Student: A loop in this site holds a tyrosine, followed closely by an arginine and a phenylalanine. What protein is this?

Tutor: A DUF1643 domain-containing protein from Staphylococcaceae. The structures here are modeled, so every effect on binding is a prediction, not a measurement.

Student: The target sequence is MKSLKSVLRSEGIFSEDDVHRLSLKKTWNTKQPMVTVITKYPRFEGGVKIDLTTQLIVNNASEMGYGGVYLMNLFTNVNINDAVDDIEVLTHEDADNYLLKAIEDSNDIILAWGSSSSKITSHRIEEVHHLLKDFSDKVKMLMNPSTKKISHPLNPKSRSFWMVEQLKELQKET

The starting binder, an 80-residue minibinder, is MSVEELIDYIEKGGGLTLEEYKEILRAMSLEELEEFAIFFDKAMEENKLPEKLGNLTEEELDELRDAAYDLIEIKSNKQQ

Folding the sequences together gives this model.
Amino acid sequence: MKSLKSVLRSEGIFSEDDVHRLSLKKTWNTKQPMVTVITKYPRFEGGVKIDLTTQLIVNNASEMGYGGVYLMNLFTNVNINDAVDDIEVLTHEDADNYLLKAIEDSNDIILAWGSSSSKITSHRIEEVHHLLKDFSDKVKMLMNPSTKKISHPLNPKSRSFWMVEQLKELQKET
Amino acid sequence: MSVEELIDYIEKGGGLTLEEYKEILRAMSLEELEEFAIFFDKAMEENKLPEKLGNLTEEELDELRDAAYDLIEIKSNKQQ
């Protein structure tokens, strides 16, 4: 019989008013590289309960050989609703600074924000693509195998076996 | 419209636009959205959704699914 021990360390950075999650870092093996995963909306992580999206990201990142993940988002506001159409309400002014810190500390960046359906989402995606242009060799997407586009982690076709593809056209979109 | 009424409508062939479906979902509670997502995921797994929602493309079906997940995530945070 033998005992196996492991640690999952979590570090969240929130705005002073608790409205924005600027970053969430989870680490479990310091001998393995970090990955940044960018989804659309942040989850409020306020205790020991881990939401399904975070579970899927951590489990898939571990399966892919990473030792930690930066859980980053297009939008940082944890208190939004679908009716908000104001980028300054949705995204903290420091969001891009924290995103860049995560990207610089990561071996790869995986885009996992799902289908774009709104003008404000498309505008934010363009801003993030501009930030990513200097890191294009590290940028990959969680691929939806049916549409060949960026998937959401909760999509059944993308949950348990991530198909990750290089996103080479990123340099052309800036 | 309740989630039960929406599911029944879809099972009878549907016929709404993507934006009309999304508008219905926006009005739902977290519990109704979770019920819809279970239905939708099962229908996709069984490869029945294109037939039931034949007026939507595969890309539109995927966007509708992602809209449900977005709303679940948004409304879950509001349980604060």

Mutations are always in the binder. What happens with D62F, E63D, R65Q and E73N, all in helix 5?

Tutor: Predicted binding is far weaker, so the starting design stays. Originally, Asp62 and Arg65 hydrogen-bond to the target's Asn155, Glu63 rests against its Ser115, and Glu73 bonds to its Thr53. The mutant has no reliable placement, and no single mutation can be blamed.

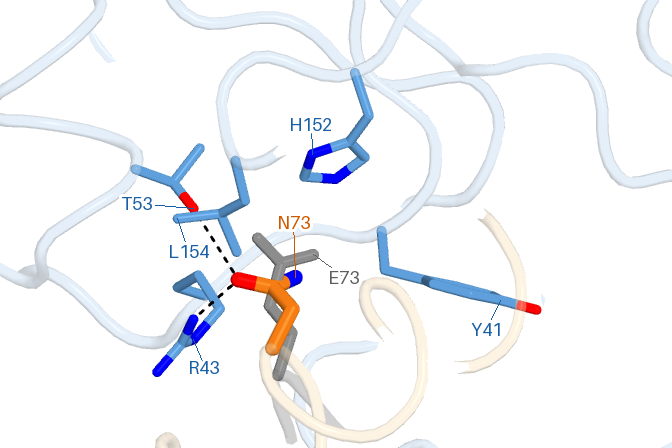
E73N near the target's Arg43, Thr53 and His152, with the old side chain gray, the new one orange and target residues blue. Dashes in these pictures mark polar contacts in a single prediction; the text goes by what most predictions agree on, which may be fewer bonds.

Student: What about M44E in helix 3 with R65Q?

Tutor: This pair is predicted to stabilize the complex and becomes the best design so far. Met44 has no lasting contact, whereas Glu44 forms a salt bridge with the target's Lys157. Gln65 keeps arginine's hydrogen bond to the target's Asn155 and adds one to Lys157. Both mutations make the binder less positive, which plausibly suits that lysine.

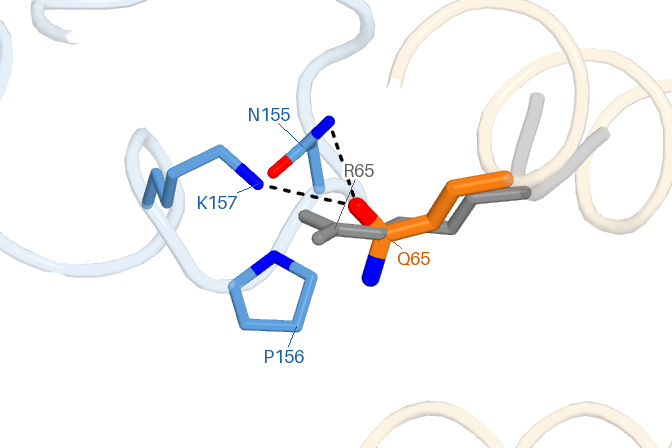
R65Q beside the target's Asn155, Pro156 and Lys157.

Student: And adding M28F, A37S, K52A and S76G?

Tutor: Predicted binding is stronger, and all four carry forward. Position 76, in helix 5, only grazes the target's Arg43 as serine or glycine. The others, in a loop and helices 3 and 4, make no steady contact before or after, so the interface doesn't explain the gain.

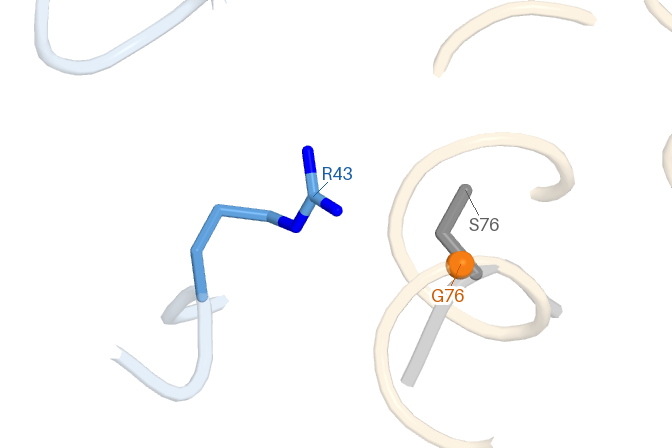
S76G near the target's Arg43.

Student: How do I38R in helix 3 and the loop mutation L53F fare?

Tutor: They are predicted to be advantageous, and both are kept. Neither position engages the target, but the binder's Glu44, Asp66 and Asn77 now lie against the target's Pro156, Gly114 and Val78, respectively, while some other contacts go. The binder may be settling differently.

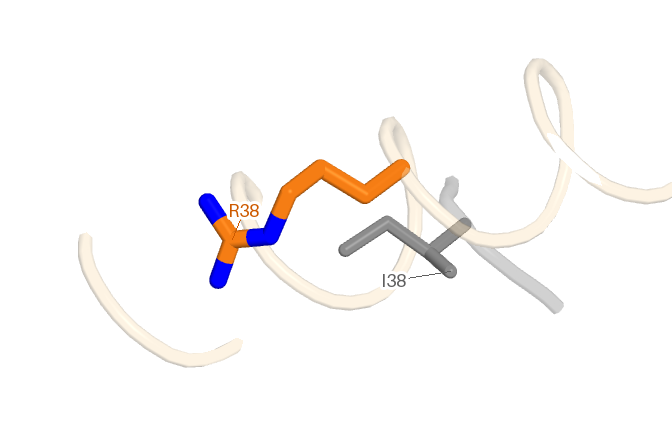
I38R, with no target residue close enough to draw.

Student: What about A27K in helix 2 and N55G in a loop?

Tutor: They are predicted to destabilize the complex greatly and are dropped. Again neither position holds the target, yet the three contacts just gained vanish. Glycine might loosen the loop leading into helix 5, though the pair can't be separated here.

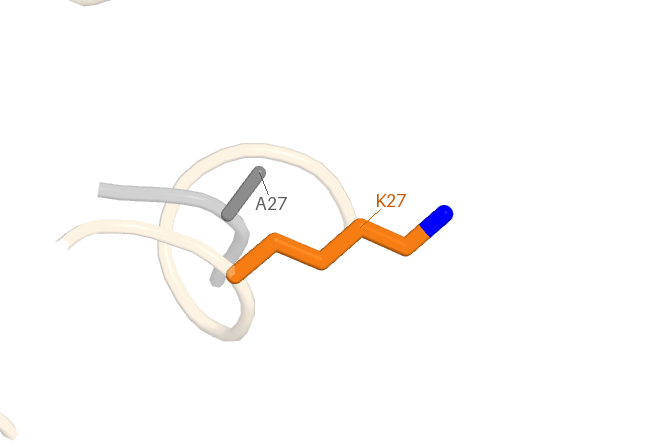
A27K, with no target residue within drawing range.

Student: And Y69T with D70L, in helix 5?

Tutor: Predicted binding is far weaker, so neither stays. Tyr69 spreads its ring over the target's His152, Leu154 and Asn155, while Asp70 pairs with its Lys40 and touches its Tyr41. No dependable complex emerges, probably because threonine covers less surface, leucine cannot form the salt bridge, or both.

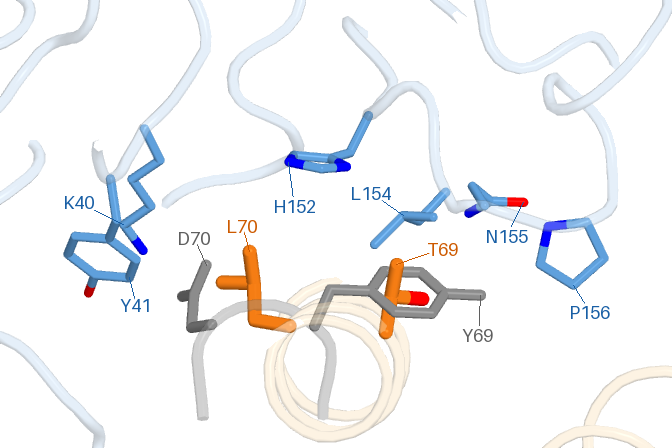
Y69T and D70L among the target's Lys40, Tyr41, His152 and Leu154.

Student: What do D41S, Q65S, L71H and E73D do?

Tutor: They are predicted to be very damaging and are discarded. In helix 3, Ser41 loses aspartate's salt bridge to the target's Arg159. In helix 5, Ser65 loses the bond to the target's Asn155, and His71 just brushes its Asp82. Asp73 keeps glutamate's bonds to the target's Thr53 and His152 and gains a salt bridge to Arg43, so the serines are the more obvious suspects.

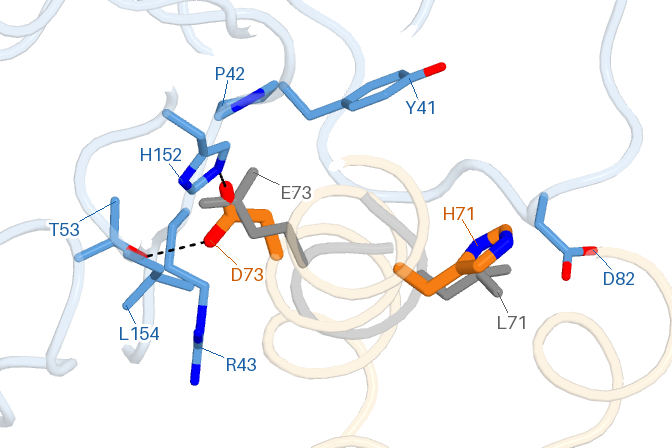
E73D and L71H near the target's Arg43, Thr53, Asp82 and His152.

Student: And L71E with E73S?

Tutor: Predicted binding is much weaker, and the best design so far stands. Position 71 makes no steady contact either way. Ser73 hardly reaches the target's Arg43 and loses the bonds to its Thr53 and His152, suggesting that serine is too short or that the negative charge matters.

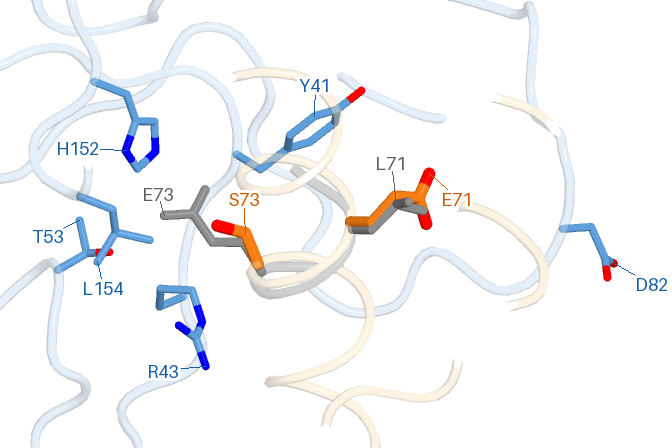
E73S and L71E near the target's Arg43, Thr53, Asp82 and His152.

Student: What about D41K, E58Q, E59R and D66S?

Tutor: This mutant is predicted to destabilize the complex severely and is set aside. Beforehand, Asp41 pairs with the target's Arg159; in helix 5, Glu58 touches its Ser146, Glu59 skims its Lys149, and Asp66 bonds to its Ser115. The mutant's position is uncertain, but replacing acids with bases near arginine and lysine could cause repulsion.

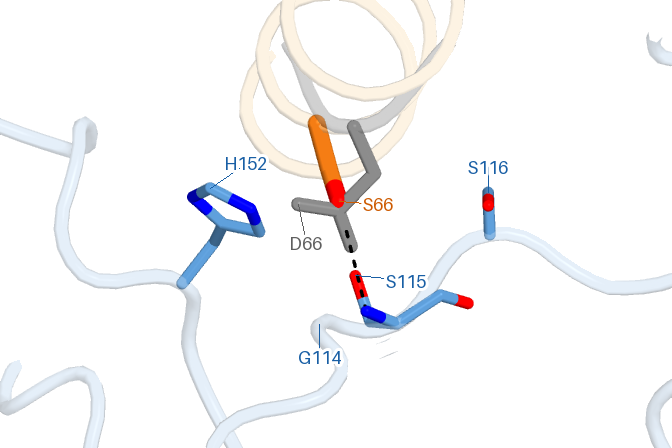
D66S beside the target's Gly114, Ser115 and Ser116.

Student: How about R26Y in helix 2 with E73Y?

Tutor: These are predicted to be highly damaging, so neither is kept. Arg26 has no stable contact to lose, whereas Glu73 fits among the target's Arg43, Thr53 and His152. A bulky, neutral ring may not suit that polar spot, though there is no trustworthy pose to check.

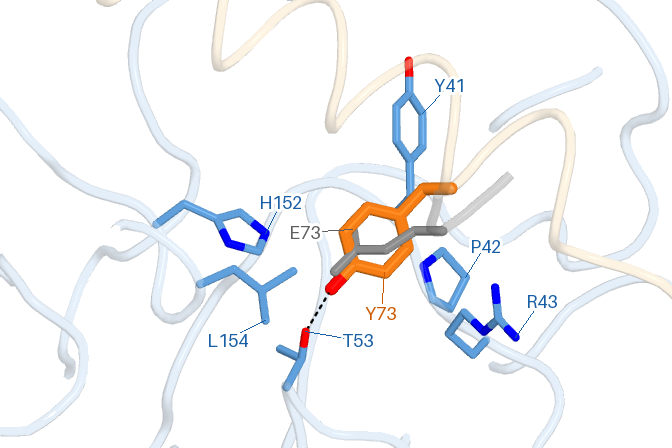
E73Y among the target's Arg43, Thr53 and His152.

Student: And K22H, E44P, E58R and D62N?

Tutor: Predicted binding is weaker, and these are dropped too. Position 22, in helix 2, stays out of contact. Pro44 loses glutamate's contacts with the target's Pro156 and Lys157 and may distort helix 3, while Arg58 leaves the target's Ser146. Asn62 keeps aspartate's bond to the target's Asn144 and adds one to Ser115, without rescuing the mutant.

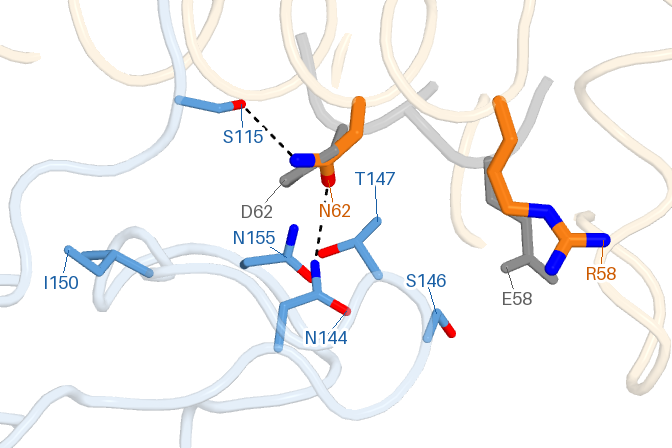
D62N and E58R near the target's Ser115, Asn144, Ser146 and Thr147.

Student: What happens with E58Y, E63K, I74T and N77I, all in helix 5?

Tutor: They are predicted to destabilize the complex sharply, so none stays. Beforehand, Glu58 and Glu63 make modest contacts, and Ile74 nestles against the target's Tyr41 and Ile80. The binder's Asn77 hydrogen-bonds to the backbone of the target's Pro42, Phe44 and Val78. The mutant can't be placed reliably, but threonine offers less hydrophobic surface, and an isoleucine side chain cannot hydrogen-bond.

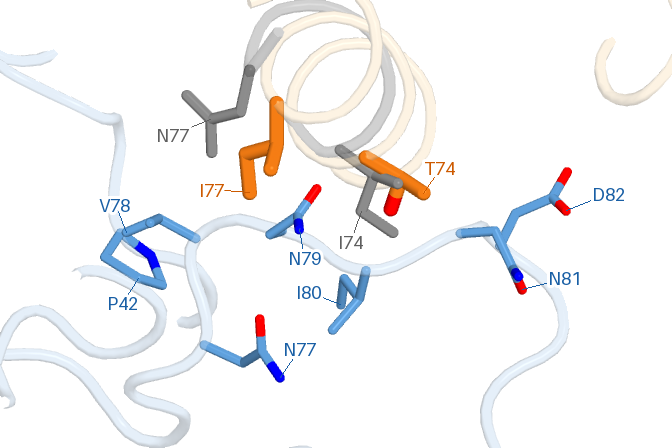
N77I and I74T laid onto the earlier design's pose, near the target's Pro42, Val78 and Ile80.

Student: And R26A, E63T, E73D and N77M?

Tutor: Predicted binding is far weaker, and the mutant is passed over. Ala26 and Thr63 only graze the target. Asp73 pairs with the target's Arg43 but loses the bond to its Thr53. Met77 presses against the target's Tyr41, Pro42, Val78 and Ile80 but makes none of asparagine's hydrogen bonds, which suggests that hydrophobic contact is a poor substitute here.

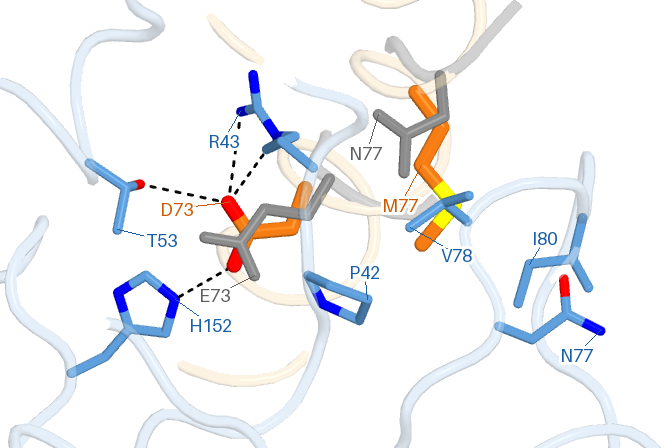
N77M and E73D near the target's Pro42, Arg43, Val78 and His152.

Student: What about E4D, A27K, K42R and D62A?

Tutor: Together they are predicted to be advantageous, giving a new best design so far. The first three, in helices 1 to 3, make no steady contact. Ala62 gives up the bond to the target's Asn144 and only brushes its Thr147, so that bond appears dispensable, although the contacts don't account for the gain. A27K's presence here hints that N55G was the earlier problem.

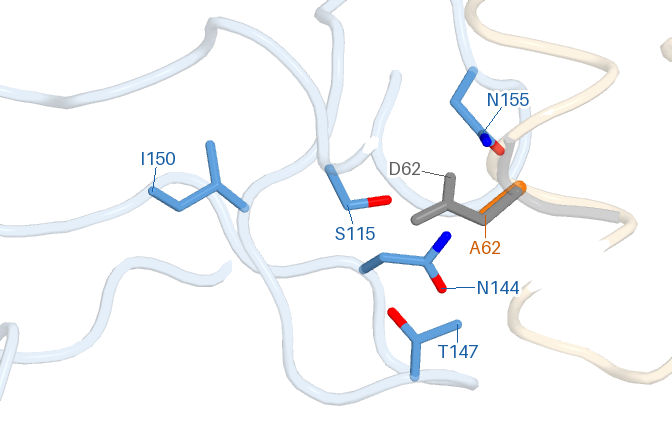
D62A near the target's Ser115, Asn144 and Thr147.

Student: And A62E with N77D?

Tutor: The pair is predicted to be very damaging and is not kept. Glu62 gains bonds to the target's Asn144 and Thr147, but Asp77 loses all of asparagine's hydrogen bonds and scarcely touches the target's Arg43 and Phe44. Aspartate is similar in size but lacks the amide hydrogens that backbone carbonyls accept, a likely cause.

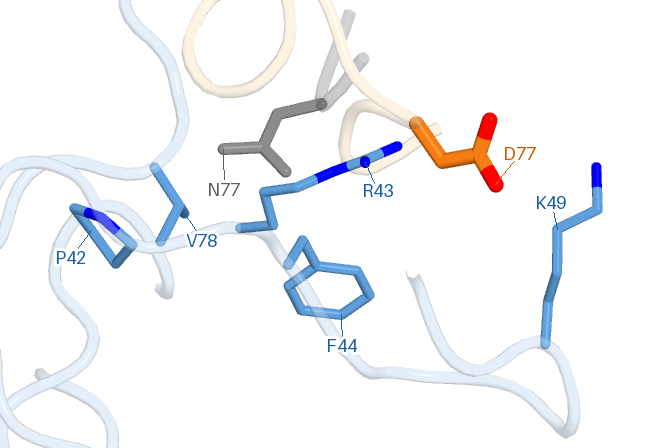
N77D near the target's Pro42, Arg43, Phe44 and Val78.

Student: Which design is best overall?

Tutor: The one that adds E4D, A27K, K42R and D62A to the mutations kept earlier. Its predicted binding is far stronger than the starting design's, and its interface is modeled with confidence.

Its sequence is MSVDELIDYIEKGGGLTLEEYKEILRKFSLEELEEFSRFFDRAEEENKLPEAFGNLTEEELAELQDAAYDLIEIKGNKQQ

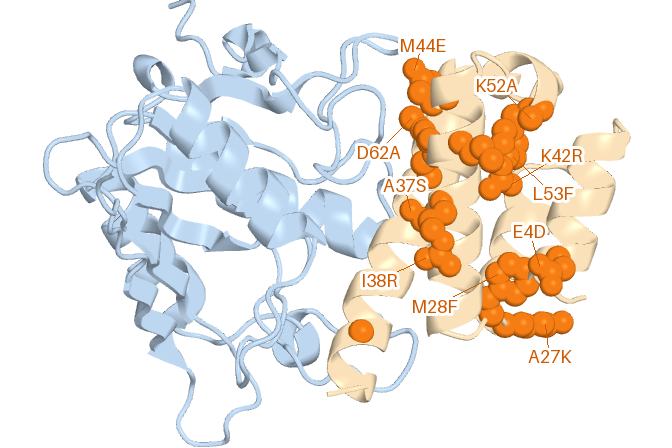
The whole final complex, with the target pale blue, the binder pale orange and side chains that differ from the start as orange spheres.

Student: So what does this target want from a binder?

Tutor: The predictions favor a helix 5 with asparagine at 77 for the target's loop backbone, glutamate at 73 for its Thr53 and His152, and aspartates at 66 and 70 for its Ser115 and Lys40. Between these, the binder's aromatic Tyr69 and hydrophobic Ile74 supply packing, Gln65 offers an amide to the target's Asn155, and a small alanine suffices at 62. From helix 3, the acidic Asp41 and Glu44 meet the target's Arg159 and Lys157.

The predictions disfavor removing or reversing those charges, shortening or enlarging Glu73, and replacing the binder's Asn77 with a hydrophobic or acidic residue. Since the mutations always come in groups, each preference remains an inference.